The target is a DUF3284 domain-containing protein from Lactobacillus.

Target sequence: MRADTLTYRYVYQSPQNKLYQTLLDQQLKYFKYHDANITSLHEGDEISTNLKTKIRNLDSATTIKVTKIVPNKEFQLETHQPGDHNITQTFKFDKNVNGKNELVYSEQTNIKTVRGQSYFFLTALLYKFFYNRGMKKKLQYLDKIALGVA

Starting minibinder: SLSKEEKDAQSLLRGKQLVSLIEILDEQGRIEEAMKVTEQLIEEHPEVKKIAEMIYKDLEEDYEEQKARQ

Predicted starting complex, target first:
């Protein structure tokens, strides 16, 4: 199992409360897609989903639960995956050491590998590539929405 | 409909999910399934093909060793 925390820091331009609400609105849209009875997000809200692959009947069943809401400051999700694996996703809104408005996104996972060091390096490299680029684009988009320019 | 920016972000974050699934399957000893997900990763994200093929080869070697032990 790998107990890693990956962190992505984003200096945002929109007002903190607007970016926070934009984040929650997008998460609500995603939760509503999987459960139309959800009309607003609350701690404990949970959905079930499945990662689409070309492998028929692959057990990739996933649950996603809202575990923390601190208005304008923190939002947290916990994803449970097959094999008792989980990922905790945390969004924290604060000021950095330079006084800039910063969103700190982190992921903590318990996935391990029993392979040699080079394989682990390669999978970590790919995960981080997608993590950094995907989160950058997502947060830039949300910030544009919160600024009213998207 | 989704903007190009939303589609790009969703595609990249899906790539992250596929890598995670490869790791989960490998950890569970489901090496052949991990190889197939790696092929799907290459199909969806050809920009990482070179590195993903190195992962595939490493999985393939272990798959053949797993089969030889059984």
């Amino acid at each position: 199992m790998r107990a890693d925390t990956l962190t992505y820091r984003y200096v945002y331009q929109s007002p903190q409360n607007k970016l926070y609400q934009t984040l929650l609105d997008q998460q609500l849209k995603y939760f509503k897609y999987h459960d139309a009875n959800i009309t607003s997000l609350h701690e404990g809200d949970e959905i079930s989903t499945n990662l689409k692959t070309k492998i028929r009947n692959l057990d990739s069943a996933t649950t996603i639960k809202v575990t923390k809401i601190v208005p304008n400051k923190e939002f947290q999700l916990e994803t449970h995956q097959p094999g008792d694996h989980n990922i905790t996703q945390t969004f924290k809104f604060d000021k950095n050491v330079n006084g800039k408005n910063e969103l700190v996104y982190s992921e903590q996972t318990n996935i391990k590998t029993v392979r040699g060091q080079s394989y682990f390096f390669l999978t970590a490299l790919l995960y981080k590539f997608f993590y950094n680029r995907g989160m950058k684009k997502k947060l830039q988009y949300l910030d544009k929405i919160a600024l009213g320019v998207a | 409909s989704l903007s190009k920016e939303e589609k790009d972000a969703q595609s990249l974050l899906r790539g992250k999910q596929l890598v995670s699934l490869i790791e989960i399957l490998d950890e569970q000893g489901r090496i052949e399934e991990a190889m197939k997900v790696t092929e799907q990763l290459i199909e969806e994200h050809p920009e990482v093909k070179k590195i993903a093929e190195m992962i595939y080869k490493d999985l393939e070697e272990d798959y053949e060793e797993q089969k030889a032990r059984q």

Every structure here is computed, and every verdict on binding is drawn from those predictions rather than from measurement.

## Mutant 1

Q: Binder L12 rests against target F130, R133, G134 and K137, and binder M54 against target L122. What happens with L to F at position 12 and M to R at position 54?

A: The modelled interface deteriorates sharply, and the binder can no longer be placed reliably. The ring may crowd the target helix, or arginine may suit its leucine neighbor poorly. The starting design remains the incumbent.

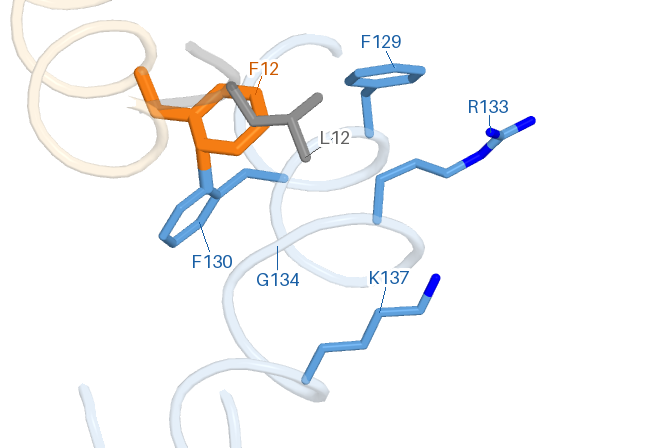
L to F at position 12 beside target F130, R133 and K137, with the old side chain gray, the new one orange and target residues blue. Here and below, any dashes link polar atoms that lie close in one sampled model; the description keeps to bonds found in a majority of the models.

## Mutant 2

Q: Binder Q28 grazes target P82 and G83, while binder Q40 lies against target T53 and K54, hydrogen-bonding to the latter's backbone. What does Q to E at positions 28 and 40 do?

A: The modelled interface deteriorates. Binder E40 keeps the old contacts and E28 hydrogen-bonds to the backbone of target G83, so these contacts leave the decline unexplained.

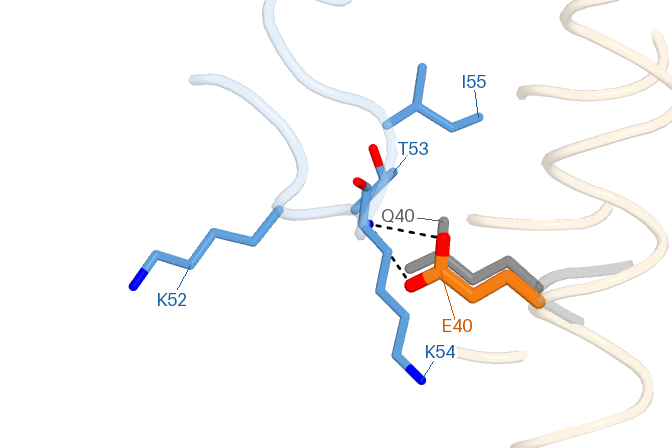
Q to E at position 40 beside target T53 and K54.

## Mutant 3

Q: Binder L12 touches target F130, R133, G134 and K137; binder I24 touches target Q81 and H85. How do L to Q at position 12 and I to Q at position 24 fare?

A: A large deterioration follows in the model. The binder docks differently, with Q12 against target L122 and Q24 lacking a lasting partner. Removing both nonpolar side chains may loosen the original fit.

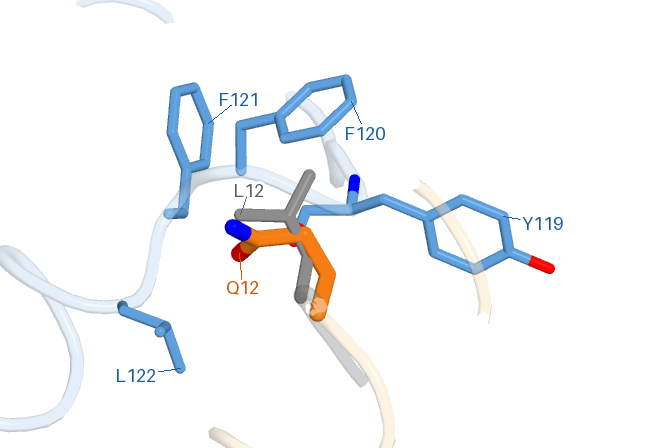
L to Q at position 12 near target Y119 and L122, with the old binder superimposed on the new pose.

## Mutant 4

Q: Binder L13 meets target G134, M135 and K138, and binder S20 just brushes target Q81, I111 and Y127. What follows from L to S at position 13 and S to Y at position 20?

A: The modelled interface deteriorates. Binder Y20 fills in against target Q81, I87, I111 and Y127, but S13 has no consistent contact. Losing leucine's packing may outweigh anything the ring adds.

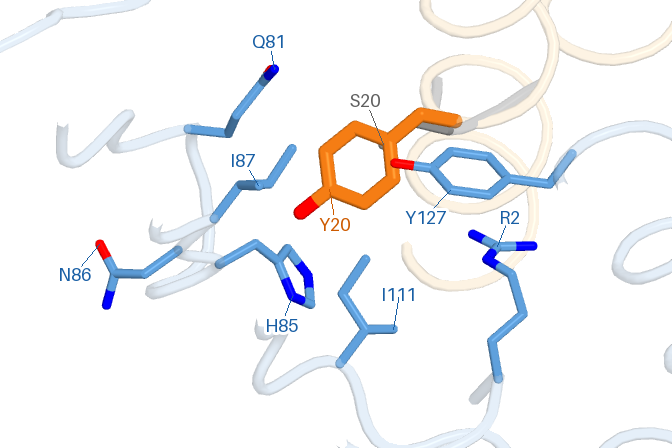
S to Y at position 20 among target Q81, I87, I111 and Y127.

## Mutant 5

Q: Binder G15 skims target F130, and binder Q17 leans on target L51. What about G to F at position 15 with Q to E at position 17?

A: The modelled interface deteriorates badly, leaving no trustworthy docking. There may be little room beyond glycine, or a charge may be unwelcome beside the target's leucine.

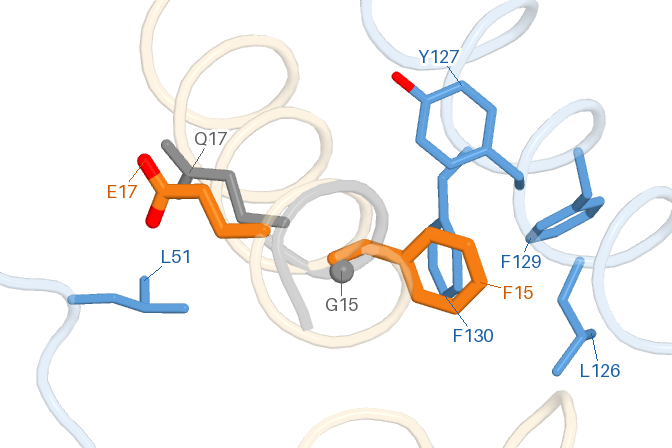
G to F at position 15 and Q to E at position 17 near target F130 and L51, overlaid on the earlier pose.

## Mutant 6

Q: Binder L12 and G15 both border target F130, the glycine only lightly. What comes of L to F at position 12 and G to M at position 15?

A: In the model, the interface deteriorates severely and the binder's placement becomes uncertain. Both mutations add bulk beside the same target helix, which suggests crowding.

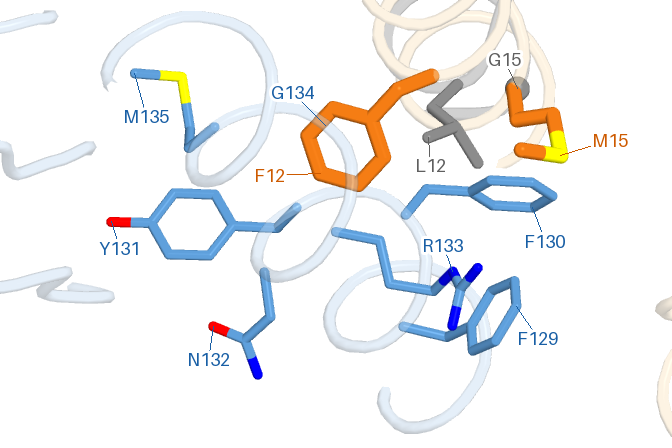
L to F at position 12 and G to M at position 15 near target F130 and G134, overlaid on the earlier pose.

## Mutant 7

Q: Binder L12 lies against target F130, R133, G134 and K137, and binder K36 against target I55. What is the effect of L to D at position 12 and K to Q at position 36?

A: The modelled interface improves, and both mutations enter the incumbent. Binder D12 keeps leucine's neighbors and forms salt bridges with target R133 and K137; binder E47 also pairs with that arginine. Binder Q36 still touches target I55. A short acid plausibly suits this basic patch, though neither mutation is tested alone.

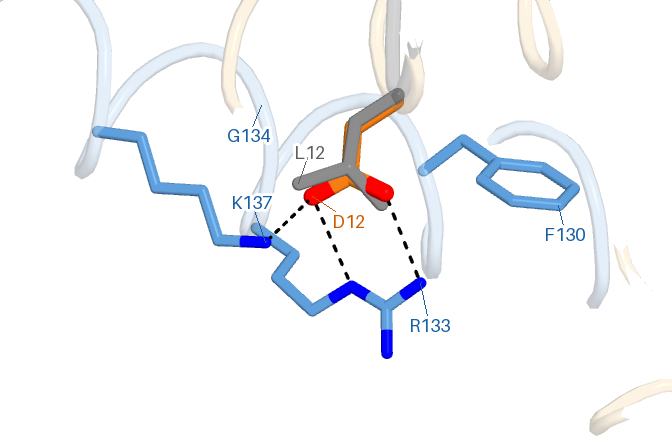
L to D at position 12 beside target R133 and K137.

## Mutant 8

Q: Binder D8 contacts target K137, and binder Q17 contacts target L51. How does the design take D to W at position 8 and Q to F at position 17?

A: The modelled interface deteriorates steeply, with no dependable pose. Either ring could be too bulky, and tryptophan also removes a negative charge near the target's lysine.

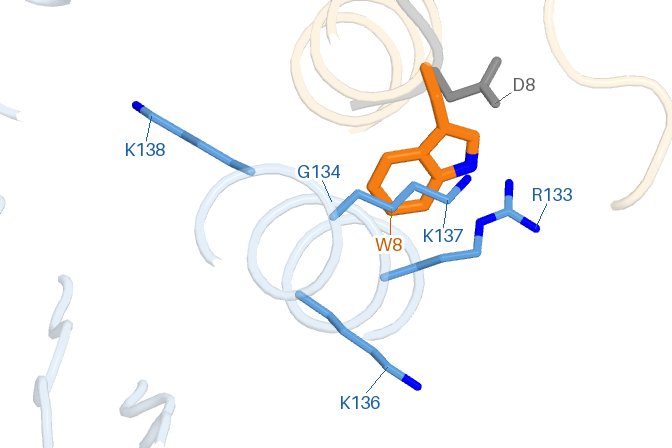
D to W at position 8 near target K137, overlaid on the earlier pose.

## Mutant 9

Q: Binder S20 touches target Y127. Binder E23 forms a salt bridge with target R2 and a hydrogen bond with target T123. What happens with S to R at position 20 and E to M at position 23?

A: The modelled interface improves, and this mutant becomes the incumbent. Binder R20 stretches along target I87, I111 and Y127, hydrogen-bonding to Q81, T109 and the N86 backbone. Binder M23 trades its polar bonds for packing against target I111 and T123. Arginine's long stem and polar tip seem suited to this mixed surface, but methionine may contribute too.

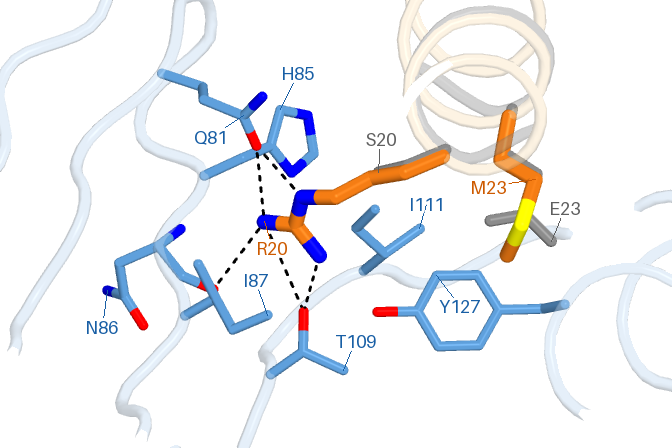
S to R at position 20 and E to M at position 23 near target Q81, T109, I111 and Y127.

## Mutant 10

Q: Binder K16 lies along target Y127 and Y131 and forms a salt bridge with target E107; binder Q36 touches target I55. What do K to L at position 16 and Q to W at position 36 bring?

A: They bring a large deterioration of the modelled interface. Binder L16 retains the tyrosines and adds target F130, while binder W36 stays on target I55. The missing salt bridge is a likely cause.

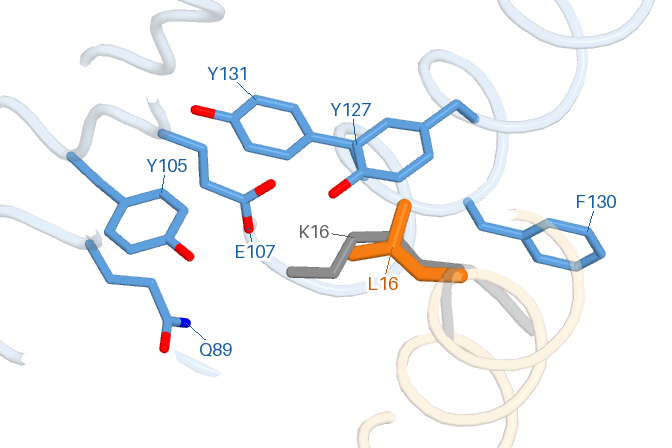
K to L at position 16 near target E107, Y127 and Y131.

## Mutant 11

Q: Binder K16 pairs with target E107, and binder Q28 lightly touches target P82 and G83. What about K to W at position 16 with Q to F at position 28?

A: The modelled interface deteriorates greatly. Binder W16 nestles among target E107, Y127, F130 and Y131, hydrogen-bonding to Y127, and binder F28 meets target G83. Both lysine replacements give up the charge, suggesting that packing cannot substitute for it.

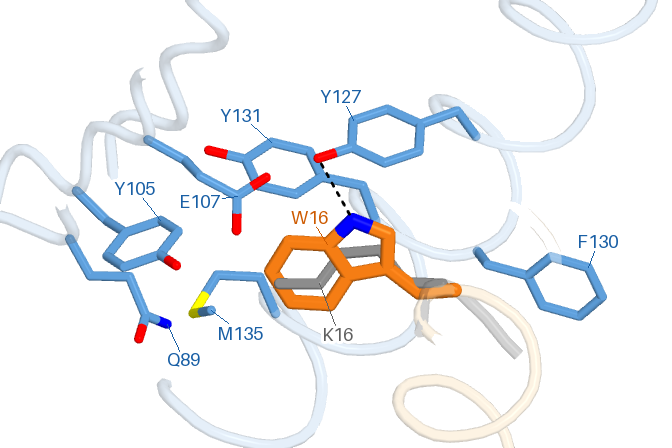
K to W at position 16 among target E107, Y127, F130 and Y131.

## Mutant 12

Q: Binder L25 touches target L58, and binder E27 hydrogen-bonds to target H85. How do L to I at position 25 and E to R at position 27 fare?

A: The modelled interface deteriorates so far that no convincing pose emerges. Charge reversal may break the histidine bond, or isoleucine's branching may fit the binder helix less well.

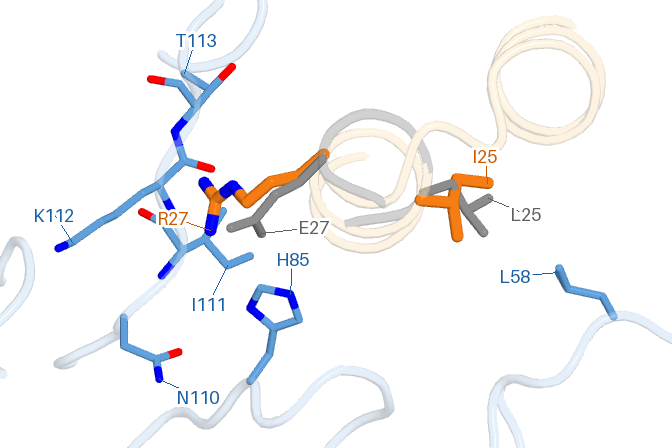
L to I at position 25 and E to R at position 27 near target L58 and H85, overlaid on the earlier pose.

## Mutant 13

Q: Binder I51 sits against target L122, L125 and L126, and binder D62 forms a salt bridge with target R115. What follows from I to F at position 51 and D to Y at position 62?

A: The modelled interface holds about level, and the incumbent stays. Binder F51 covers the same leucines; binder Y62 touches target R115 without the bridge. Both sites seem tolerant, unless opposing effects cancel.

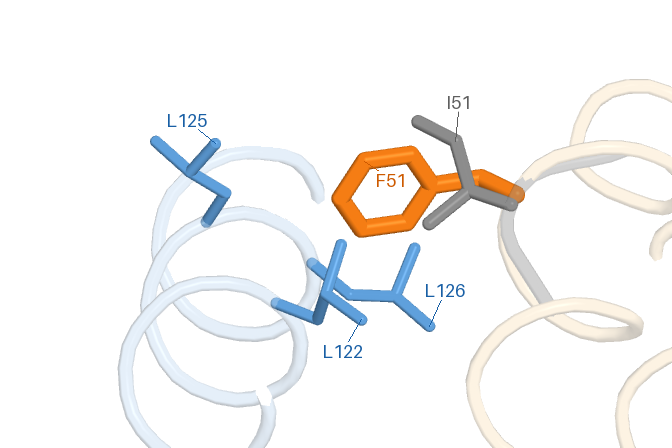
I to F at position 51 beside target L122, L125 and L126.

## Mutant 14

Q: Binder E6 touches and hydrogen-bonds to target Y141, while binder D62 pairs with target R115. What do E to Y at position 6 and D to L at position 62 do?

A: Little changes in the model, so neither is kept. Binder Y6 rests on target Y141 without the hydrogen bond, and binder L62 hardly reaches target R115. Ring packing might offset the lost polar contacts.

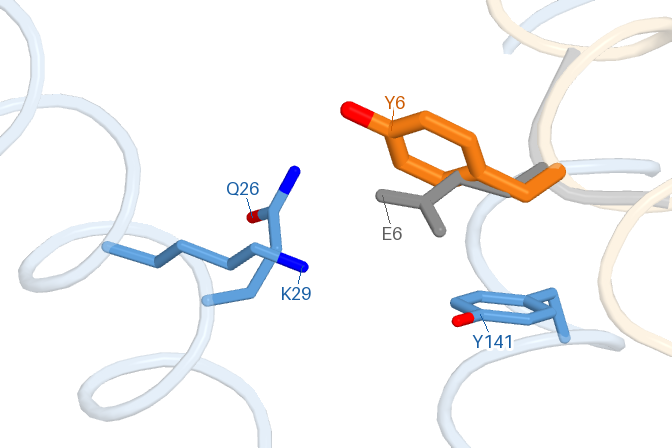
E to Y at position 6 near target Y141.

## Mutant 15

Q: Binder Q17 touches target L51, and binder M23 touches target I111 and T123. What comes of Q to L at position 17 and M to S at position 23?

A: The modelled interface deteriorates heavily. Binder L17 keeps its partner, but S23 scarcely reaches either of methionine's, and binder E5 and A9 lose contacts with target lysines. Serine is probably too short, although every mutant replacing binder Q17 has also done badly.

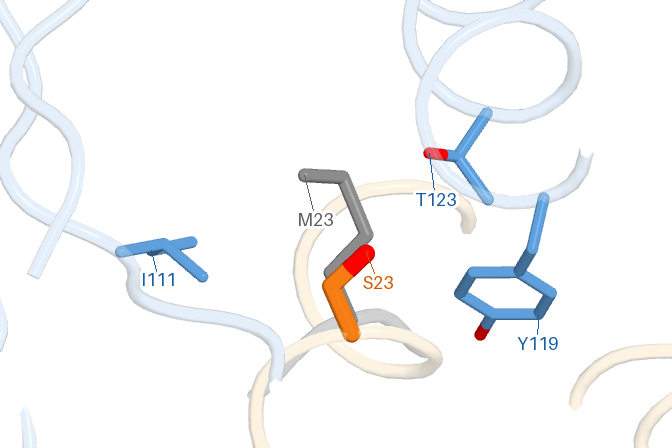
M to S at position 23 near target I111 and T123.

## Mutant 16

Q: Binder R20 hydrogen-bonds to target Q81, T109 and the N86 backbone; binder H45 touches target F130. What happens with R to H at position 20 and H to W at position 45?

A: A steep deterioration appears in the modelled interface. Binder H20 keeps the bond to target Q81 but loses the others, and binder W45 stays on target F130. Binder E5 and E6 also let go of target K144 and Y141. Histidine may lack arginine's reach.

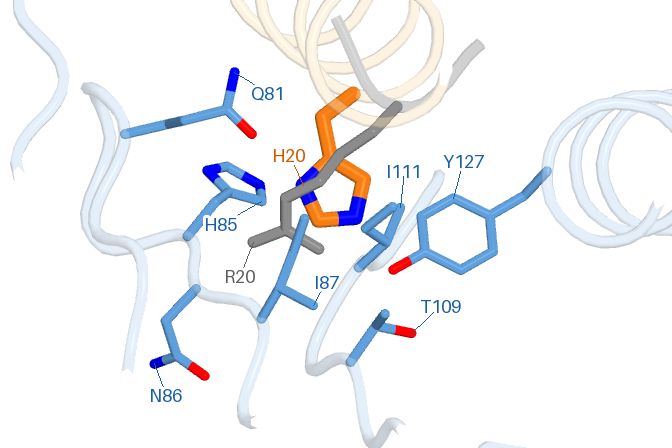
R to H at position 20 near target Q81, N86 and T109.

## Mutant 17

Q: Binder L21 rests on target L51, and binder E47 forms a salt bridge with target R133. What about L to V at position 21 and E to F at position 47?

A: The modelled interface deteriorates drastically, and docking becomes unreliable. Valine may fall short of its partner, and phenylalanine cannot supply the salt bridge; either could be responsible.

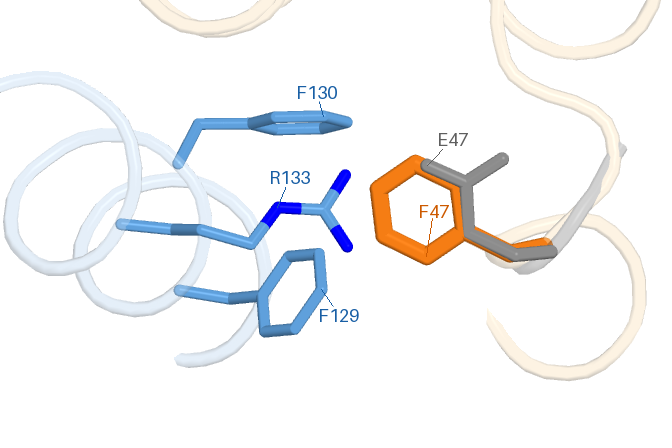
E to F at position 47 near target R133, overlaid on the earlier pose.

## Mutant 18

Q: Binder E6 hydrogen-bonds to target Y141, while binder E53 has no regular target partner. How do E to Y at position 6 and E to R at position 53 fare?

A: The modelled interface improves, and both join the incumbent. Binder Y6 lies against target Y141, R53 still has no lasting contact, and binder R30 gains a hydrogen bond to the target D59 backbone. The same tyrosine brought no net gain in mutant 14, so arginine may help indirectly, or the earlier change at position 62 may have masked a benefit.

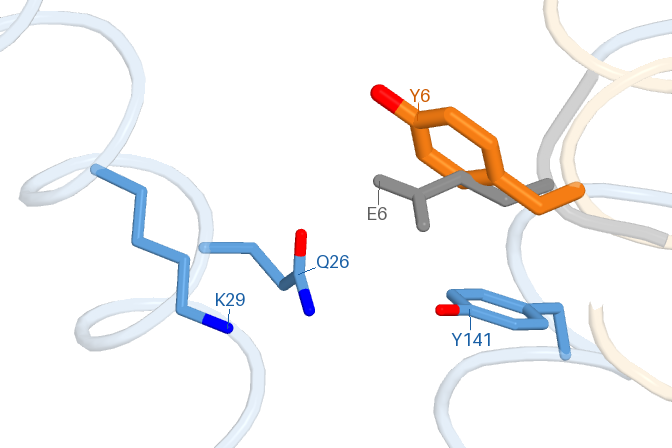
E to Y at position 6 beside target Y141.

## Mutant 19

Q: Binder Y6 touches target Y141, and binder D8 touches target K137. What follows from Y to F at position 6 and D to E at position 8?

A: The modelled interface is essentially unchanged, and the incumbent stands. Binder F6 keeps the ring contact, while E8 only grazes target K137. Tyrosine's hydroxyl appears dispensable.

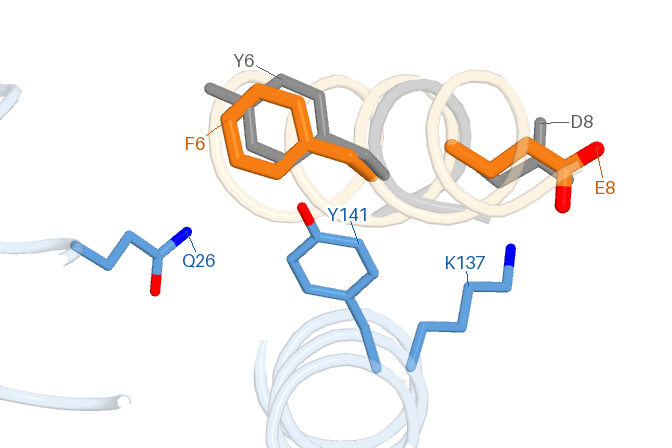
Y to F at position 6 and D to E at position 8 near target Y141 and K137.

## The final design

Mutant 18 is the best overall, with a confidently modelled interface far improved over the start. It carries the new binder residues Y6, D12, R20, M23, Q36 and R53.

Final sequence: SLSKEYKDAQSDLRGKQLVRLIMILDEQGRIEEAMQVTEQLIEEHPEVKKIARMIYKDLEEDYEEQKARQ

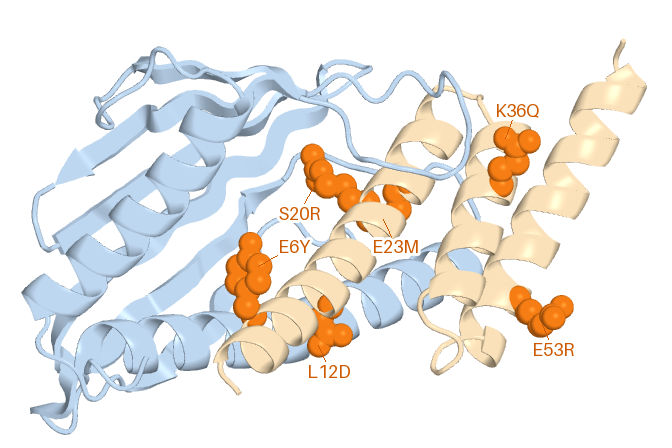
The final complex, with the target pale blue, the binder pale orange and side chains differing from the start as orange spheres.

## What this target wants

The predictions favor a first helix that matches the target's charges while covering its nonpolar patches. That means a short acid at binder position 12 for target R133 and K137, lysine at 16 for target E107, and arginine at 20 reaching target Q81, N86 and T109. Methionine at 23 suits target I111 and T123, and either tyrosine or phenylalanine at 6 suits target Y141.

The models also favor keeping binder L13, Q17, L21, I24, L25, E27 and E47. Binder V19, V48, I51 and I55 cover the nonpolar target surface around L126, with position 51 also accepting a ring. The acid at binder position 62 looks less critical.

Predicted interfaces suffer in mutants with bulk at binder positions 8, 12 or 15, no positive charge at 16, or shorter side chains at 13, 20 or 23. Because mutations come in pairs, each single-position preference remains an inference.